Student: A loop phenylalanine stands out among the many charged residues at this site on bacterial tRNA pseudouridine synthase A.

The target sequence is: MQANAQDFSATIGDTQTRRFKCVVAYDGTDFCGWQSQLGGGSIQDYIEEKLYEILKVKVRIQGSGRTDAGVHARGQVFHFDAIWKHSADSLLKAMRAGGDLTVQFLSLEEVSADFHARFSVVGKRYIYRISKQYAMPEFARYTWSLGGRSLDIDAMKNASKIFIGTHDFKAFSANRGNGIKEDTIKTIYKFDIQDLGDEILIITEGSGYLYKMVRLLVGAIIQCGNGRLSAEKIANVLNAKERTNIFQVAPAKGLFLDCVFYK

The starting minibinder, our first reference, is: MMTDEERVEEIKDDIAFLLRKFGGGGLDESAFADNEEAFERARREVLDSAADEFDKEDGAQVREYVKRAVEEVREEYRRRRRR

Predicted complex (target, then binder):
Amino acid sequence: MQANAQDFSATIGDTQTRRFKCVVAYDGTDFCGWQSQLGGGSIQDYIEEKLYEILKVKVRIQGSGRTDAGVHARGQVFHFDAIWKHSADSLLKAMRAGGDLTVQFLSLEEVSADFHARFSVVGKRYIYRISKQYAMPEFARYTWSLGGRSLDIDAMKNASKIFIGTHDFKAFSANRGNGIKEDTIKTIYKFDIQDLGDEILIITEGSGYLYKMVRLLVGAIIQCGNGRLSAEKIANVLNAKERTNIFQVAPAKGLFLDCVFYK
Amino acid sequence: MMTDEERVEEIKDDIAFLLRKFGGGGLDESAFADNEEAFERARREVLDSAADEFDKEDGAQVREYVKRAVEEVREEYRRRRRR
Repeated sequence: MQANAQDFSATIGDTQTRRFKCVVAYDGTDFCGWQSQLGGGSIQDYIEEKLYEILKVKVRIQGSGRTDAGVHARGQVFHFDAIWKHSADSLLKAMRAGGDLTVQFLSLEEVSADFHARFSVVGKRYIYRISKQYAMPEFARYTWSLGGRSLDIDAMKNASKIFIGTHDFKAFSANRGNGIKEDTIKTIYKFDIQDLGDEILIITEGSGYLYKMVRLLVGAIIQCGNGRLSAEKIANVLNAKERTNIFQVAPAKGLFLDCVFYK
Repeated sequence: MMTDEERVEEIKDDIAFLLRKFGGGGLDESAFADNEEAFERARREVLDSAADEFDKEDGAQVREYVKRAVEEVREEYRRRRRR
């Protein structure tokens, strides 16, 4: 018998593939983004290596969506399939052990095969942080410092109302250059501008966001706040449904993927 | 990183997931083989996802992977039904 351990029944815990949903936070500063690239250095690479160390097999993870180089997350979500004979809590503890604190696994739960971290998404929340002056050094990686530029906050709040609802947001997207036509119709449910004194927070929730879309929306709002764009111009460009070079792309370091919504 | 074959297999899993999502709740998968609306929706969702992932890859190659994955998944369901 070339016998291996094949017997009449594989025990459920030892041979059944299980799907896990993980919520993860990360400081994106020193990573080349969420998505694996040639040469390594992504959040995905870090997580897959960690899982390989624990599981002793290659595990492919799938995230809810890509974050660009330097973009942070407070609640990115991914799933993976693995054989694991212990509790989800024991796997989470193993994932947290000995790790780089700039990537923190917040929760892990077993989910059904009807869950998909990307395709089950019903919405996302982003937070963008702006410092009116220069942020202190310990915060400078996590906020866009404007250096004392004057901002008309009421103009910014009025202009942001333009984004609410369902629109073709092509004007607020970058081209990835891969030749694939994408669906540019998105819905923004919330685009709140909170003046906190030294800091401005922008909180946006939507059905989904195009490449660099949040950073372009924030850039346009700041240009409105400093008098370089009118709300009317922003509305006209949105309705023209064409990519343009007139918007500043807000720096990645101020952007946080805060939460991913599922049913 | 991933071979062509590994990429096609990942896409096939995505297509199968989306067929269950679009094709009526997933209890009787034998009906999927001829549901052209569900396949087209799944194809477009996977291509939209790929637009997010494939900065530097040739879009024609990605479209070919998706085409192959759709064909293989459809044929797999046809085989199940013929039994």

What sits against that ring?

Tutor: That is target F119, which meets the binder's first and third helices. All structures and binding effects here are computed rather than measured, so they may be mistaken.

Student: Binder D14 hydrogen-bonds to target Q62 and H116 and rests against F119. Could D to N at position 14 weaken the interaction?

Tutor: Unlikely; it is predicted to strengthen it, and this variant becomes the reference. N14 keeps the same contacts, which suggests that a neutral amide suits this spot, perhaps because it costs less to shield from water than a charge.

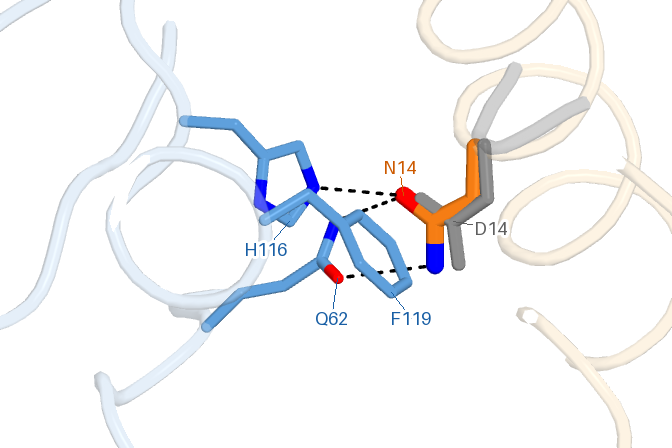
D to N at position 14, with the old side chain gray, the new one orange, and target Q62, H116 and F119 blue. These views use one predicted model apiece and draw its polar contacts as dashes; the text counts only contacts that most of the models share.

Student: In the third helix, binder A51 touches target I180 and E182, and its backbone bonds to R176 and N178. Does A to L at position 51 do anything to binding at all?

Tutor: Not really; the prediction is neutral, so A51 stays. Leucine retains target N178 and I180, but several nearby contacts disappear. The extra bulk seems to bring no net benefit.

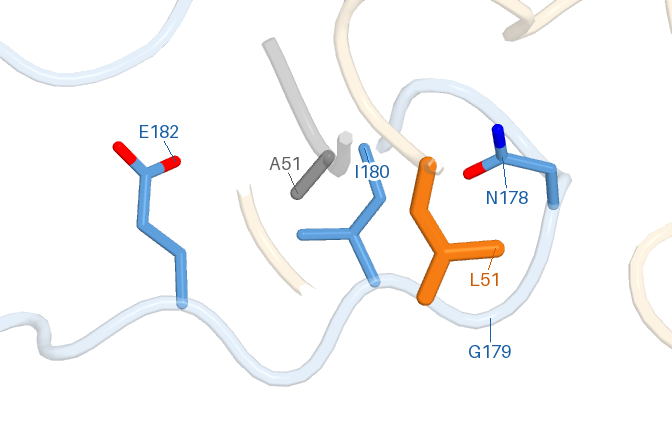
A to L at position 51, with target N178, G179, I180 and E182.

Student: Binder E45 grazes target F119, while binder S49 lies against target R118 and F119 and hydrogen-bonds to the arginine. What's the outcome of E to D at position 45 with S to G at position 49?

Tutor: A reduction in predicted binding, so neither is kept. D45 still only grazes target F119, and G49 hardly reaches target R118. Glycine may cost both packing and helix stability, though the two replacements can't be judged separately.

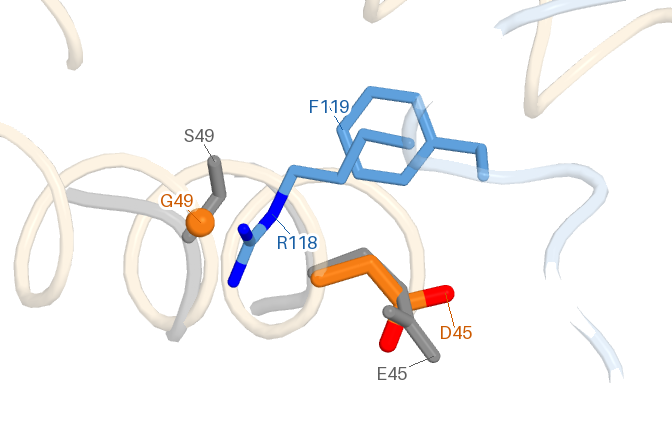
E to D at position 45 and S to G at position 49, with target R118 and F119.

Student: Binder D48 bonds to the backbone of target D183. Binder D55, in a loop, touches target Q37 and forms salt bridges with R66 and R176. Could D to E at position 48 with D to I at position 55 weaken the interaction?

Tutor: Unlikely; stronger binding is expected, and both join the reference. E48 forms a salt bridge with target R176, I55 lies against target R66, R176 and Y211, and binder L47 reaches target I180. Possibly glutamate takes over the charge pairing while isoleucine adds nonpolar contact, but neither earns the credit alone.

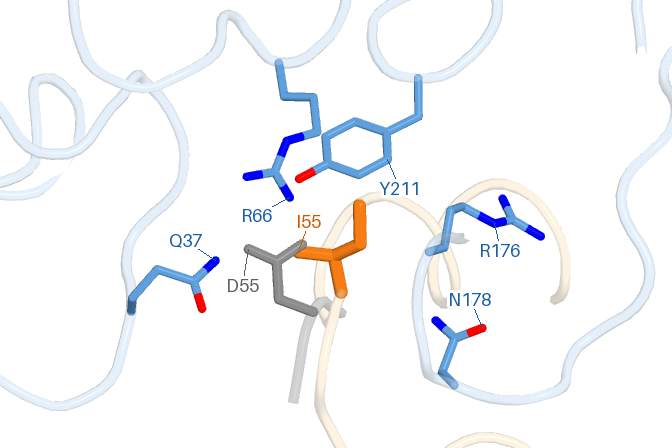
D to I at position 55, with target Q37, R66, R176, N178 and Y211.

Student: In the first helix, binder E10 has a salt bridge to target R60 and touches Q62. Does E to D at position 10 do anything?

Tutor: Not really; it is computed to be neutral, and E10 stays. D10 still pairs with target R60, as binder D13 now does too, so a shorter acid seems tolerable.

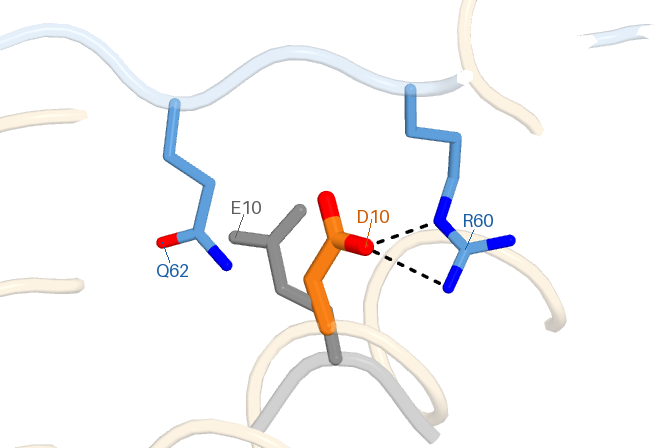
E to D at position 10, with target R60 and Q62.

Student: Binder R63, in the fourth helix, leans on target I180. What's the binding outcome of R to E at position 63?

Tutor: No meaningful shift is predicted, and the reference stands. E63 only brushes target I180. Tolerance of a reversed charge suggests a peripheral position.

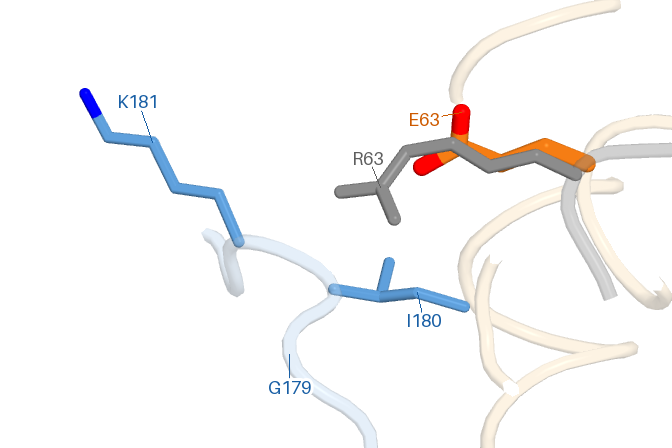
R to E at position 63, with target G179, I180 and K181.

Student: Binder E48 pairs with target R176, and binder R63 still touches target I180. Could E to D at position 48 with R to L at position 63 weaken the interaction?

Tutor: Unlikely; it is expected to stay similar, and neither is adopted. D48 pairs with target R118 and R176 but sits near the like-charged E182, while L63 scarcely meets target I180. Either acid may serve at 48, hinting that I55 matters more in the earlier gain.

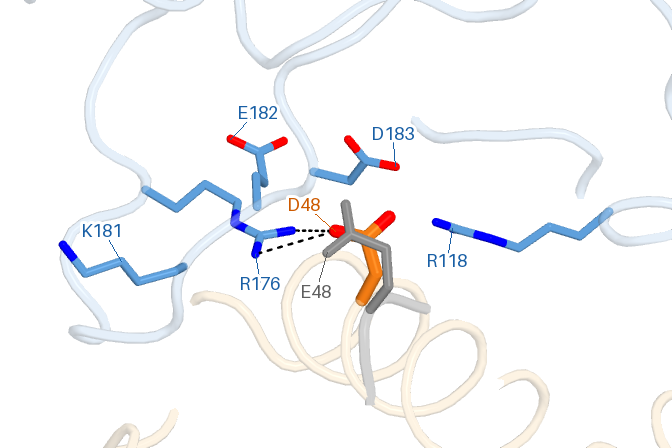
E to D at position 48, with target R118, R176, K181, E182 and D183.

Student: Binder L18 rests on target F119. Does L to I at position 18 affect binding at all?

Tutor: Yes, it weakens modelled binding, so L18 stays. Isoleucine still touches the ring, but binder E48 loses its salt bridge to target R176, and binder S49 its hydrogen bond to target R118. Branching near the backbone may fit this helix less well; the local contacts don't explain the loss.

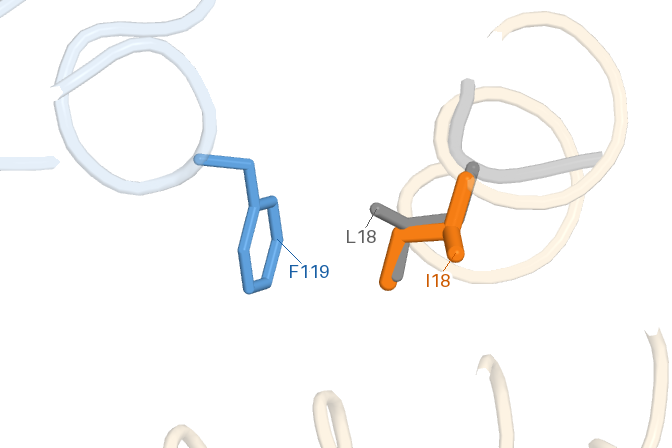
L to I at position 18, with target F119.

Student: Binder M1 touches target L38. What comes of M to F at position 1?

Tutor: No meaningful shift in predicted binding, so M1 remains. F1 lies against target Q37 and L38, and its backbone bonds to K58. The same E48 and S49 bonds vanish here, so their loss alone probably doesn't explain the I18 result.

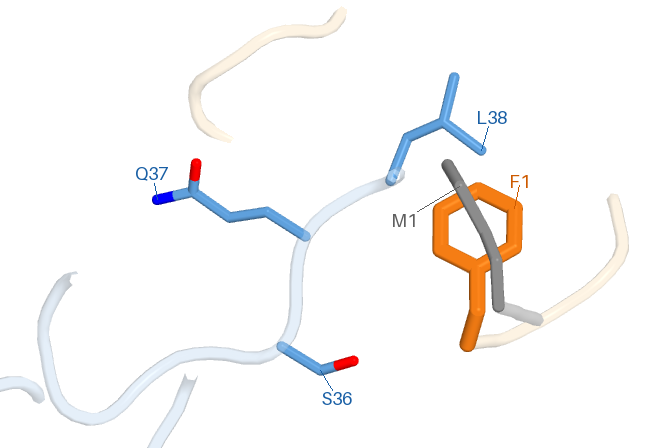
M to F at position 1, with target S36, Q37 and L38.

Student: Binder F17 nestles among target D114, F115, H116 and F119, and binder K21 bonds to the backbone of target F119. Could F to Y at position 17 with K to I at position 21 weaken the interaction?

Tutor: Yes, it is predicted to, and both are dropped. Y17 gains hydrogen bonds to target S120 and the D114 backbone but loses F115, while I21 has no lasting contact. The new bonds may not repay those losses, though either replacement could be responsible.

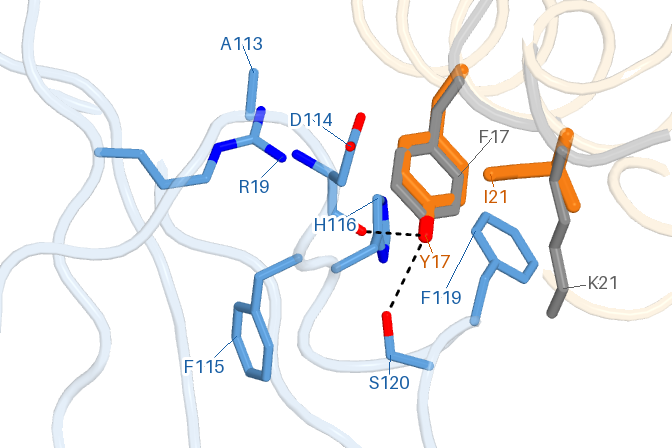
F to Y at position 17 and K to I at position 21, with target residues including D114, F115, H116, F119 and S120.

Student: With binder M1 on target L38 and binder F17 back in its niche, does M to L at position 1 with F to V at position 17 do anything?

Tutor: Yes, computed binding weakens, so the reference holds. L1 makes a backbone bond to target K58, and V17 merely skims target A113, D114 and H116. Valine is plausibly too small to stand in for the ring, although its effect isn't isolated.

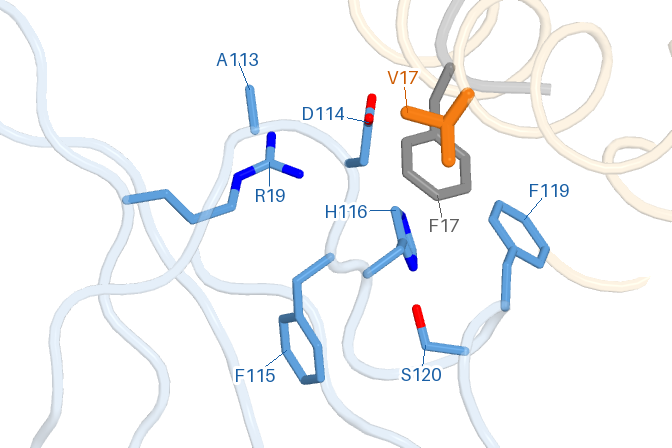
F to V at position 17, with target residues including A113, D114, F115, H116 and F119.

Student: Binder S49 bonds to target R118 and touches F119, while binder K56 shares a backbone hydrogen bond with target R176. What's the outcome of S to A at position 49 with K to D at position 56?

Tutor: A predicted improvement, and both are carried forward. A49 still fits against target R118 and F119. D56 meets target Q37 and L38, bonding to the latter's backbone, although binder I55 loses its earlier packing. The serine hydroxyl seems dispensable, and alanine may preserve a fit that glycine cannot, but the gain belongs to the pair.

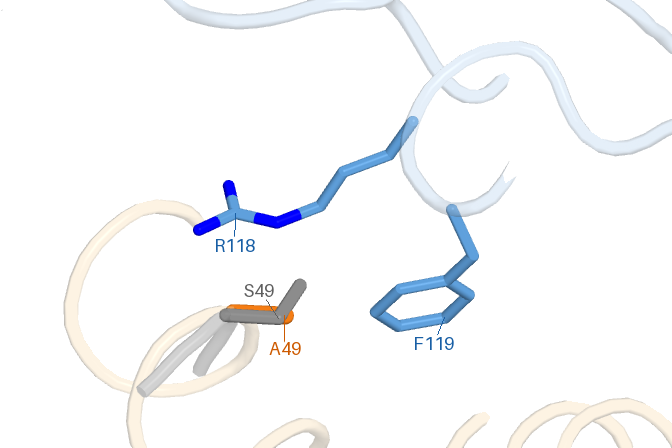
S to A at position 49, with target R118 and F119.

Student: Binder E10 still pairs with target R60 and touches Q62. Could E to W at position 10 weaken the interaction?

Tutor: Unlikely; it is expected to strengthen it, and W10 enters the reference. The salt bridge goes, and the ring lies against target Q62. Binder D52 gains a salt bridge to target R66, and binder E53 a hydrogen bond to target Q44. A broad aromatic face may be worth more here than either acid, or the benefit may be indirect.

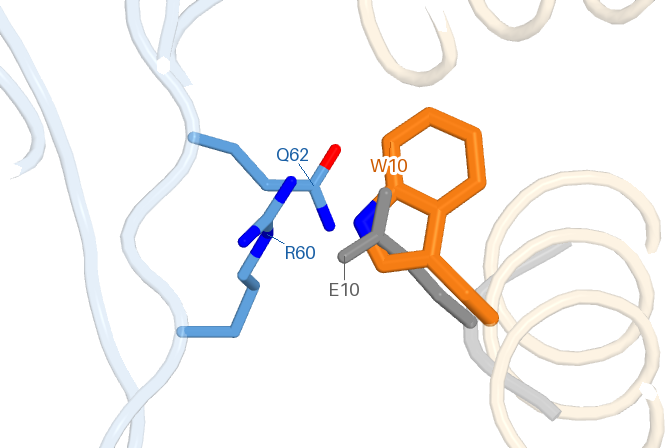
E to W at position 10, with target R60 and Q62.

Student: Binder N14 bonds to target Q62 and H116 and rests against F119. Does N to V at position 14 change binding?

Tutor: Yes, it weakens it in the prediction, so N14 stays. Valine touches target F119 but cannot make the hydrogen bonds that aspartate and asparagine share, which probably explains the loss.

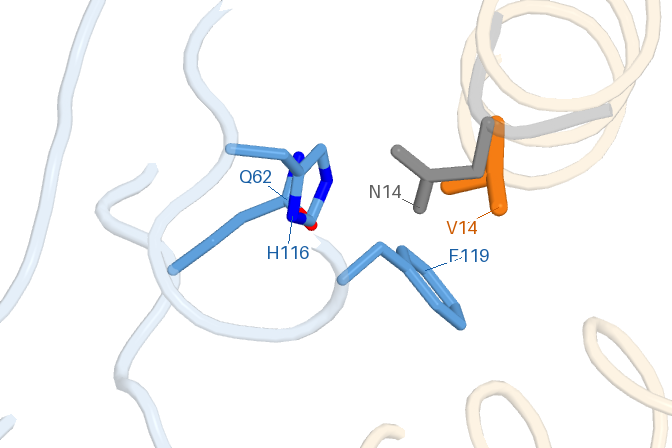
N to V at position 14, with target Q62, H116 and F119.

Student: Which design is best overall?

Tutor: The one carrying W10, N14, E48, A49, I55 and D56. It is predicted to be far better than the start, with a confidently modelled interface.

Its sequence is: MMTDEERVEWIKDNIAFLLRKFGGGGLDESAFADNEEAFERARREVLEAAADEFIDEDGAQVREYVKRAVEEVREEYRRRRRR

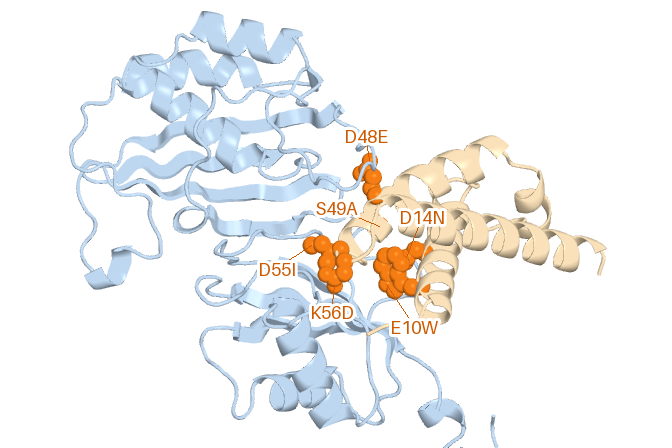
The final complex, with the target pale blue, the binder pale orange, and side chains that differ from the start as orange spheres.

Student: So what does this target want from a binder?

Tutor: Around target Q62, H116 and F119, the predictions favor a helix with a large aromatic at 10, a neutral hydrogen-bonding amide at 14 and leucine at 18. Paired replacements also support keeping binder F17 and K21, and using a small alanine at 49, an acid at 48, a nonpolar residue at 55 and aspartate at 56. Binder D52 and E53 pair with target arginines, though neither is varied. Binder positions 1, 51 and 63 tolerate the replacements tried alone. The predictions disfavor valine at 14, isoleucine at 18 and, less certainly, glycine at 49 or giving up phenylalanine at 17.